Student: The target is a DUF3277 family protein from Pseudomonadota, or possibly one domain of it. What does the binding site look like?

Tutor: It is a largely nonpolar surface formed by a helix, several strands and the neighbouring loops.

Student: The binder is an antibody Fv, numbered sequentially along each chain rather than by an antibody scheme.

Target sequence: MSAKTYAPGQVKIVMGAVALSGLAEDTFVTVAEIGEGITSVSGADGEVARSMSRDSRLRITVTLLQTSASNALLTAMHQADKASDGQGALPVAVTDLRGKSLHAADSAWIVKMPDAGYAAKSGNREWVIETGPSINVIGGNS

Starting heavy and light chains: VH: QVQLQESGPGLVKPSETLSLTCTVSGFSDTYPDDHWVRQAPGKGLEWLGVIIFNVITRYNTPFTSRLTISVDTSKNQFSLKLSSVTAADTAVYYCAREEDNSLAHWGQGTLVTVSS VL: EIVLTQSPDFQSVTPKEKVTITCRASQSVVKVLHWYQQKPDQSPKLLIKHATELMSGIPSRFSGSGSGTDFTLTINSLEAEDAATYYCQQVLLYPLTFGQGTKLEIK

Predicted complex (target, then binder):
């Protein structure tokens, strides 16, 4: 049995044409399905039917240090999207470069500007990205 | 040490499909970002498209209906197909690999002429 | 689409002189703007990334400045080997775009 390695520095997050940097120390990215993929219902007689959803939209939450230069890049992308007639949808991908996980969508957008809190200690900026149809594969590490 | 080399026919007839392959060596990244750029004779550089992490493609607006970029990871190759070509598609075609959001590595370029 | 406009289109210059090439973006690209050099019959070569970062192996007479919409490539004390066409490129938003190019020739 060989050891398996997860390296946080090998997780890459690309929004549009840009790889993000200055990620927060703990959970710096989460990828969640917006919809439920498979649901079930019981009939009056106890039969179960399953319903398969085609909704593969993702909500990707990226947490950056408030000092991250990527905050300016995401700000510029969001502002360009709002200033256009809605032609600002961008590709997004989250991948573990040494693993088998890939979360990708051809079309994504920044939902809103993050809340900006200021305290005695440097804080974080939480960016919420939602996607259209996606590839969402969770794998292991080598 | 990344090296790229374009290959494919130098002459293509109008209305046919231009097909080029870029072979990459000196590579270690699992999910590269690879681009095609062209330059018509005496003209500037024109970005055609990119394949991101081997799965997401983006094409320049005039090419969205005609251009396909694909990858063959088993051969360390990525390819360009441009359908319904005209004389306006005559150009030197470059493949390039992105590093740190910039096109740091370029192939030598291959001239493709569209002529009867 | 972000349009990049370079100035001048063409310049004939004497060796040892300072050369300045500008690139203006139609909207802010923050600092995600790159400069390439292309000599006749050669592939483009990345000179400066992210507006100001000189690539390894590029002579220190080359420098870049700017952010937002206005960017400048400077060659201090031009050498004969610097005769080439120079392109700026933005990589903030798709489609990725190049400036139209600036051709430098030696007098």
């Amino acid at each position: 049995m060989s050891a398996k390695t997860y390296a946080p520095g090998q997780v890459k997050i690309v929004m549009g044409a840009v790889a993000l940097s200055g990620l927060a120390e703990d959970t710096f990215v989460t990828v969640a399905e917006i919809g439920e993929g498979i649901t079930s219902v019981s009939g009056a007689d106890g039969e179960v039917a399953r319903s398969m959803s085609r909704d593969s939209r993702l909500r990707i939450t990226v947490t950056l240090l408030q000092t991250s230069a990527s905050n300016a890049l995401l700000t510029a992308m969001h502002q360009a999207d709002k200033a256009s007639d809605g032609q600002g949808a961008l590709p997004v991908a989250v991948t573990d470069l040494r693993g088998k996980s890939l979360h990708a969508a051809d079309s994504a957008w920044i939902v809103k500007m993050p809340d900006a809190g200021y305290a005695a200690k440097s804080g974080n900026r939480e960016w919420v990205i939602e996607t259209g149809p996606s590839i969402n594969v969770i794998g292991g590490n080598s | 040490q990344v090296q790229l080399q374009e290959s494919g026919p130098g002459l293509v007839k109008p209305s046919e499909t231009l097909s080029l392959t870029c072979t990459v060596s000196g590579f270690s990244d699992t999910y590269p970002d690879d681009h095609w750029v062209r330059q018509a004779p005496g003209k500037g550089l024109e970005w055609l498209g990119v394949i991101i992490f081997n799965v997401i493609t983006r094409y320049n607006t005039p090419f969205t209906s005609r251009l396909t970029i694909s990858v063959d990871t088993s051969k360390n190759q990525f390819s360009l197909k441009l359908s319904s070509v005209t004389a306006a598609d005559t150009a030197v075609y470059y493949c390039a690999r992105e590093e740190d959001n910039s096109l740091a590595h370029w192939g030598q370029g291959t001239l493709v002429t569209v002529s009867s | 689409e972000i349009v990049l406009t370079q100035s001048p289109d063409f310049q004939s210059v004497t060796p040892k002189e300072k050369v300045t090439i500008t690139c203006r973006a139609s909207q802010s690209v923050v600092k995600v703007l790159h400069w390439y050099q292309q000599k006749p019959d050669q592939s483009p070569k990345l000179l400066i990334k992210h507006a100001t970062e000189l690539m390894s192996g590029i002579p220190s007479r080359f420098s870049g400045s700017g952010s937002g919409t206005d960017f400048t490539l400077t060659i201090n004390s031009l050498e004969a080997e610097d005769a080439a066409t120079y392109y700026c490129q933005q990589v903030l938003l798709y489609p990725l775009t190049f400036g139209q190019g600036t051709k430098l020739e030696i007098k």

Tutor: All the structures and outcomes here are computed predictions, and none has been checked by experiment. Each mutant is compared with the parent, meaning the best design so far. Residues marked heavy or light belong to the antibody.

Student: What happens with light Val32Phe, in CDR-L1?

Tutor: It is predicted to be severely damaging. The valine rests against Leu73 on the target's helix, whereas the phenylalanine mutant has no reliably modelled binding position. Both side chains are hydrophobic, so the likely problem is size: the ring may not fit where the compact valine does.

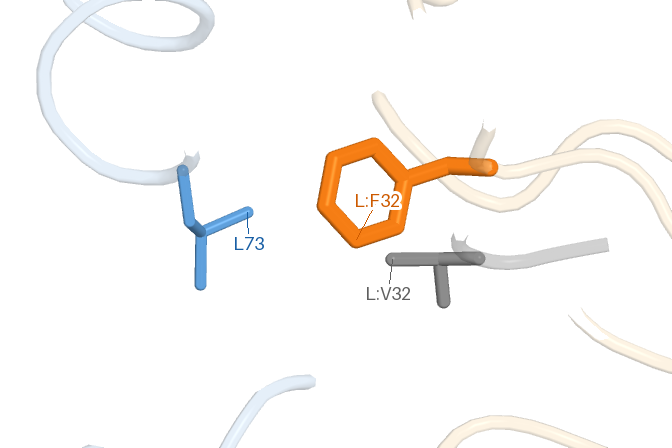
Light Val32Phe beside target Leu73, with the old side chain in gray, the new one in orange and target residues in blue. Only one of the repeated predictions is pictured each time, with dashes for its possible hydrogen bonds; the text follows the consensus of the predictions, so the two can differ.

Student: And heavy Arg58Val, in CDR-H2?

Tutor: This substitution is predicted to be advantageous, and the mutant becomes the parent. Arginine lies against target Pro91, makes a salt bridge with target Asp106 and hydrogen-bonds to that residue's backbone. Valine keeps only the proline contact, so the contacts alone don't explain the gain. Perhaps those polar interactions fail to repay the cost of immobilizing a long, charged side chain and stripping away its water.

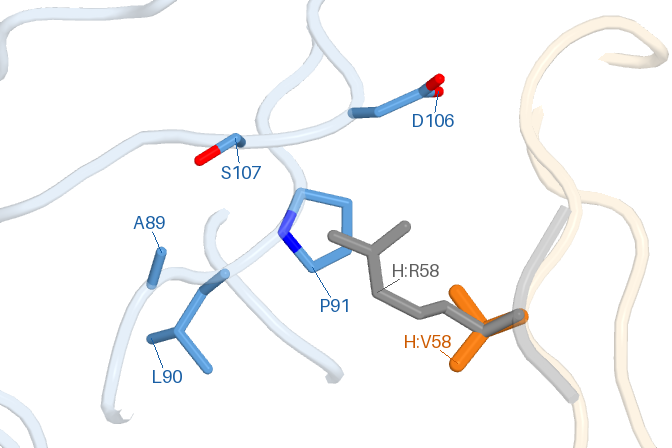
Heavy Arg58Val with target Leu90, Pro91 and Asp106.

Student: How does light Val30Tyr fare in CDR-L1?

Tutor: The prediction is that it is highly damaging. Valine sits against Ala72 and Leu73 of the target's helix, and with tyrosine the complex can no longer be placed with confidence. An alanine lets its partner come close to the helix backbone, which may leave too little room for a large ring.

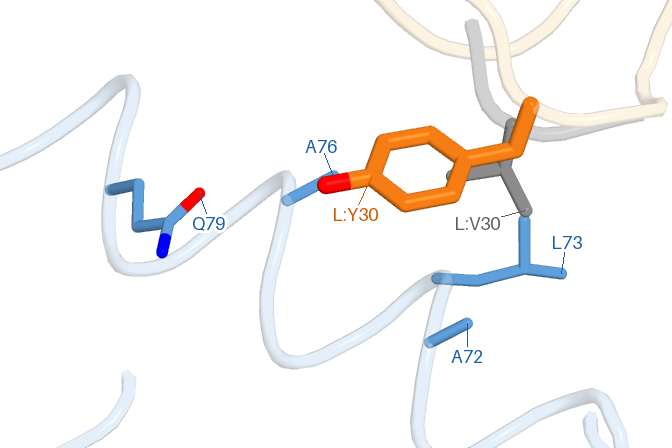
Light Val30Tyr with target Ala72, Leu73, Ala76 and Gln79.

Student: What about light Gln27Val, in the same loop?

Tutor: It too is predicted to be severely damaging. Glutamine only grazes target Ala80, yet the valine mutant yields no dependable arrangement of the partners. So faint a contact doesn't account for so large an effect. A branched, nonpolar residue might alter the loop's shape, but that is conjecture.

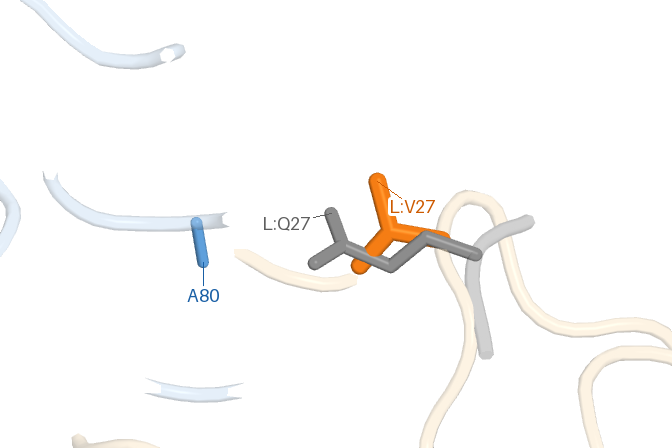
Light Gln27Val near target Ala80.

Student: In CDR-L3, what does light Tyr94Gln do?

Tutor: That mutant is predicted to be damaging, so tyrosine stays. Its ring spans Gly16, Ala17 and Pro91 in the target's loops, while glutamine reaches only Pro91. Light Leu93 picks up target Met77, apparently without making up the loss. A flat ring probably suits this spot because glycine and alanine leave a shallow surface for it to cover.

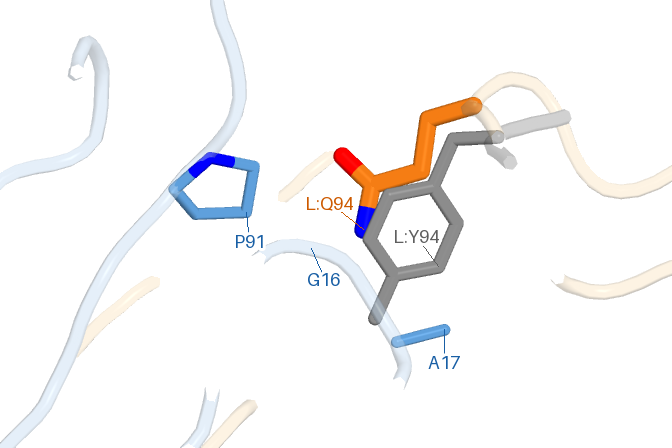
Light Tyr94Gln with target Gly16, Ala17 and Pro91.

Student: And heavy Leu103Ile, in CDR-H3?

Tutor: It is predicted to be tolerated, with essentially no change, and the parent keeps leucine. Neither isomer makes lasting contact with the target, and their similar size and chemistry presumably serve the loop equally well.

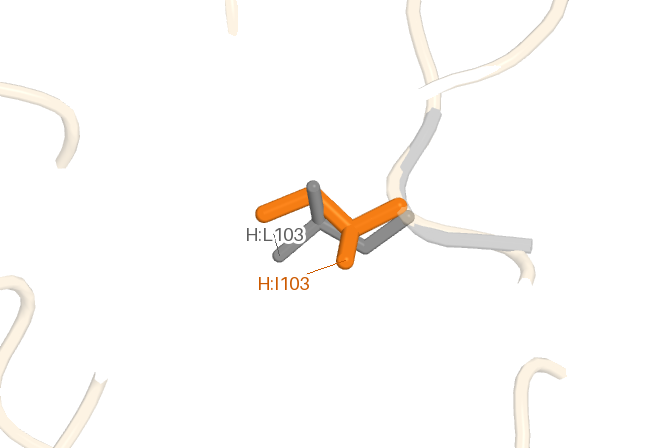
Heavy Leu103Ile, with no target residue near enough to show.

Student: What comes of heavy Val55Leu, in CDR-H2?

Tutor: A damaging effect is predicted. Valine touches Leu102 on a target strand, whereas leucine meets target Ile135 instead. Elsewhere, light Leu92 loses its contact with target Met77. The longer side chain may nudge the whole antibody, so even a conservative exchange can have consequences in the other chain.

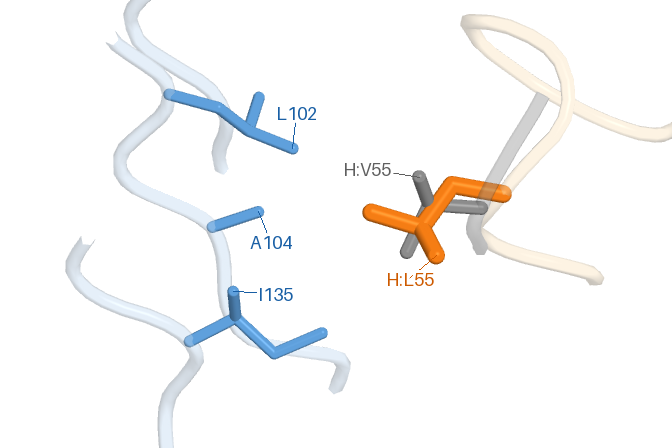
Heavy Val55Leu with target Leu102, Ala104 and Ile135.

Student: How about heavy Ile52Phe, also in CDR-H2?

Tutor: Phenylalanine there is predicted to be very damaging. Isoleucine leans on target Pro91, and the mutant gives no trustworthy model of the complex. Aromatic rings often stack well on proline, but this one probably lacks the space or the angle to do so.

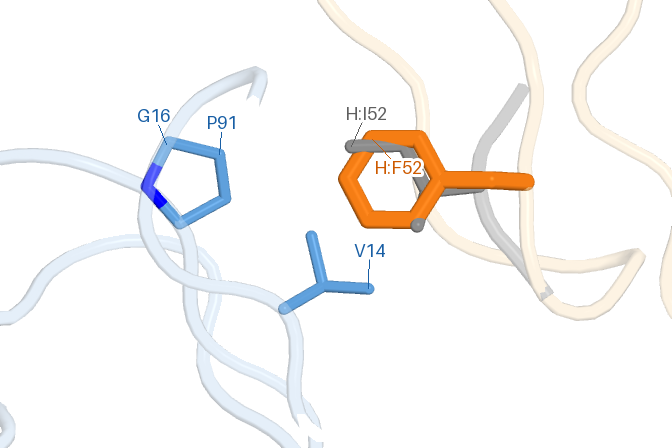
Heavy Ile52Phe with target Val14, Gly16 and Pro91.

Student: Back in CDR-L1, what does light Lys31Phe do?

Tutor: It is predicted to be advantageous and is carried forward. Lysine has no persistent partner on the target, but phenylalanine settles against Ala69 and Leu73 of the helix. Heavy Val55 also gains a contact with target Ile135. The ring plausibly helps by covering more nonpolar surface. Unlike the rings at light positions 30 and 32, it replaces a side chain that has no packing on the target to lose.

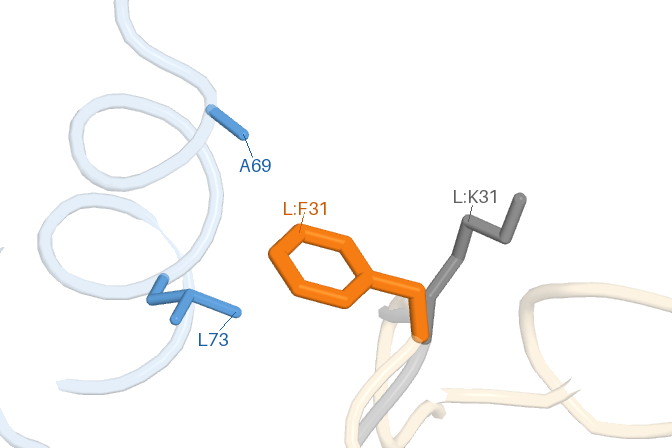
Light Lys31Phe with target Ala69 and Leu73.

Student: And light Val30Ile, next door?

Tutor: This one is predicted to be damaging, and valine remains. Isoleucine keeps the contacts with target Ala72 and Leu73 and extends to Ala76, so touching more of the target is no guarantee of improvement. Together with the tyrosine mutant, it suggests a tight position where growing beyond valine causes crowding.

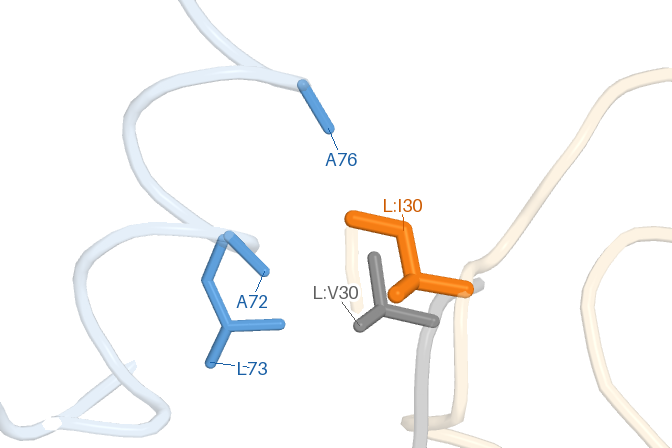
Light Val30Ile with target Ala72, Leu73 and Ala76.

Student: What is the outcome for heavy Asn101Tyr, in CDR-H3?

Tutor: The substitution is predicted to be damaging. Both residues lie against target Val18 and Ala19 and hydrogen-bond to the Ala19 backbone, so the contacts don't reveal the cause. Tyrosine may simply bring bulk to a job that asparagine already does.

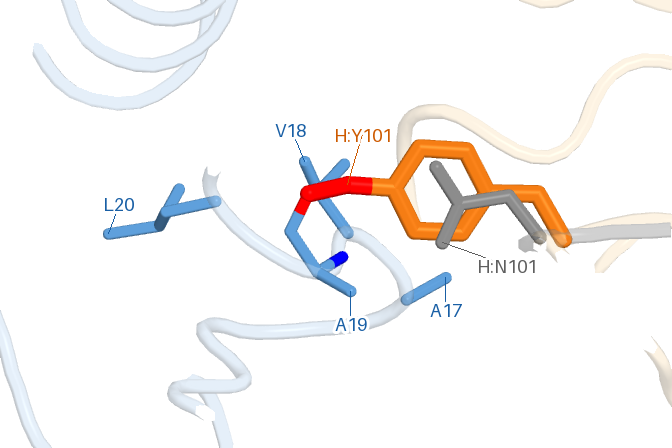
Heavy Asn101Tyr with target Ala17, Val18, Ala19 and Leu20.

Student: What about light Val91His, in CDR-L3?

Tutor: Histidine is predicted to be advantageous, giving a new parent. Like valine, it touches target Ala17, and the differences appear elsewhere. Light Leu93 gains target Leu90, while heavy Phe53, Val55 and Ile56 lose their contacts with target Leu102, Ile135 and Asp106, respectively. This looks like a small reseating of the antibody, though it isn't obvious why the trade is favorable.

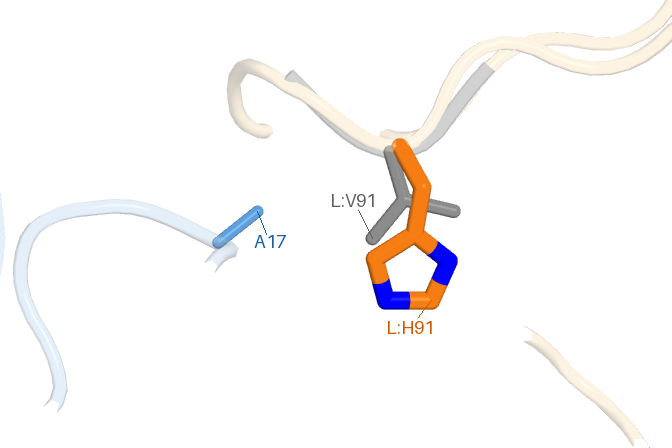
Light Val91His beside target Ala17.

Student: How does light Val32Ile compare with that parent?

Tutor: It is predicted to be tolerated, a neutral change that isn't kept. Either side chain at this CDR-L1 position rests on target Leu73, and in the mutant light Leu92 also reaches target Met77. The position seems to have room for an extra carbon, though not for the phenylalanine ring.

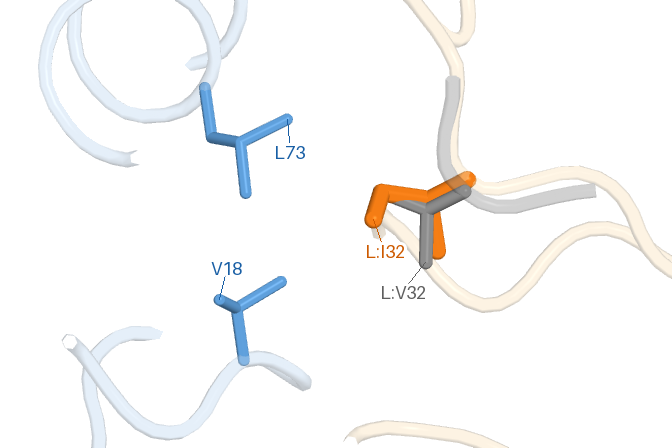
Light Val32Ile with target Val18 and Leu73.

Student: And heavy Ala104Leu, in CDR-H3?

Tutor: Leucine is predicted to be tolerated, making no real difference, so alanine stays. Neither holds a contact with the target. Added hydrophobic bulk presumably offers little when it has no target surface to cover.

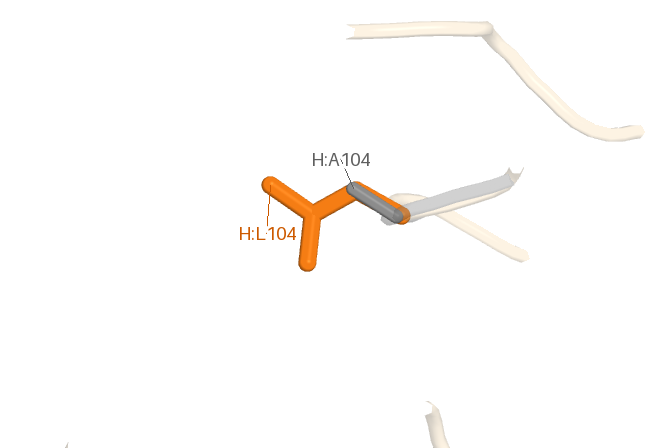
Heavy Ala104Leu, with no target residue close enough to appear.

Student: What does heavy Glu98Thr do in that loop?

Tutor: It is predicted to be advantageous, and this mutant takes over as parent. Glutamate just brushes target Ala17, and threonine has no stable target contact, so new packing on the target isn't the explanation. One possibility is that it helps to remove a negative charge from beside a nonpolar target loop; another is that threonine supports the shape of CDR-H3.

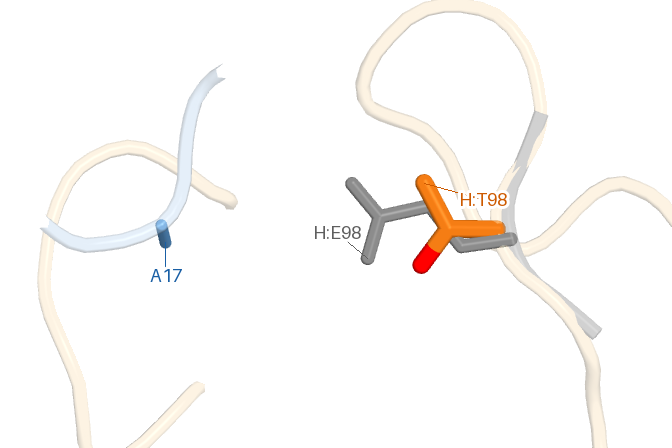
Heavy Glu98Thr near target Ala17.

Student: Which design is best overall?

Tutor: The one combining heavy Arg58Val/Glu98Thr with light Lys31Phe/Val91His. It is predicted to be far better than the start, and its interface is modelled with confidence.

Its sequence: VH: QVQLQESGPGLVKPSETLSLTCTVSGFSDTYPDDHWVRQAPGKGLEWLGVIIFNVITVYNTPFTSRLTISVDTSKNQFSLKLSSVTAADTAVYYCARTEDNSLAHWGQGTLVTVSS VL: EIVLTQSPDFQSVTPKEKVTITCRASQSVVFVLHWYQQKPDQSPKLLIKHATELMSGIPSRFSGSGSGTDFTLTINSLEAEDAATYYCQQHLLYPLTFGQGTKLEIK

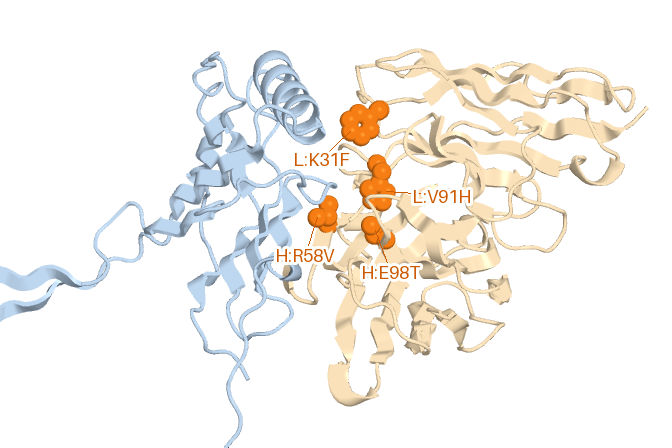
The whole final complex, with the target in pale blue, the antibody in pale orange and the side chains that differ from the start as orange spheres.

Student: So what does this target want from a binder?

Tutor: The predictions favor closely fitted, mostly nonpolar side chains. On the target's helix, around Leu73, that means valine at light 30, phenylalanine at light 31, and valine or isoleucine at light 32.

Along the target loop from Gly16 to Ala19, they favor the rings of light His91 and Tyr94 and the compact heavy Asn101. Hydrogen bonds here go to the target's backbone, from heavy Asn101 to Ala19 and from the main chain of light Leu92 to Ala17. Nearby, light Leu93 covers target Leu90, while light Tyr94 and heavy Ile52 share target Pro91.

The target's strands are met mainly by heavy Tyr31, Phe53, Val55 and Ile56, although only Val55 is probed by a mutant. Uncharged, smaller residues are preferred over arginine at heavy 58 and glutamate at heavy 98, even where that costs a salt bridge.

The predictions disfavor large rings at light 30 and 32 or heavy 52 and 101, modest enlargement at light 30 or heavy 55, glutamine in place of light Tyr94, and valine in place of light Gln27. Extra bulk looks most useful where it reaches uncovered nonpolar surface, and most risky where a compact side chain already fits.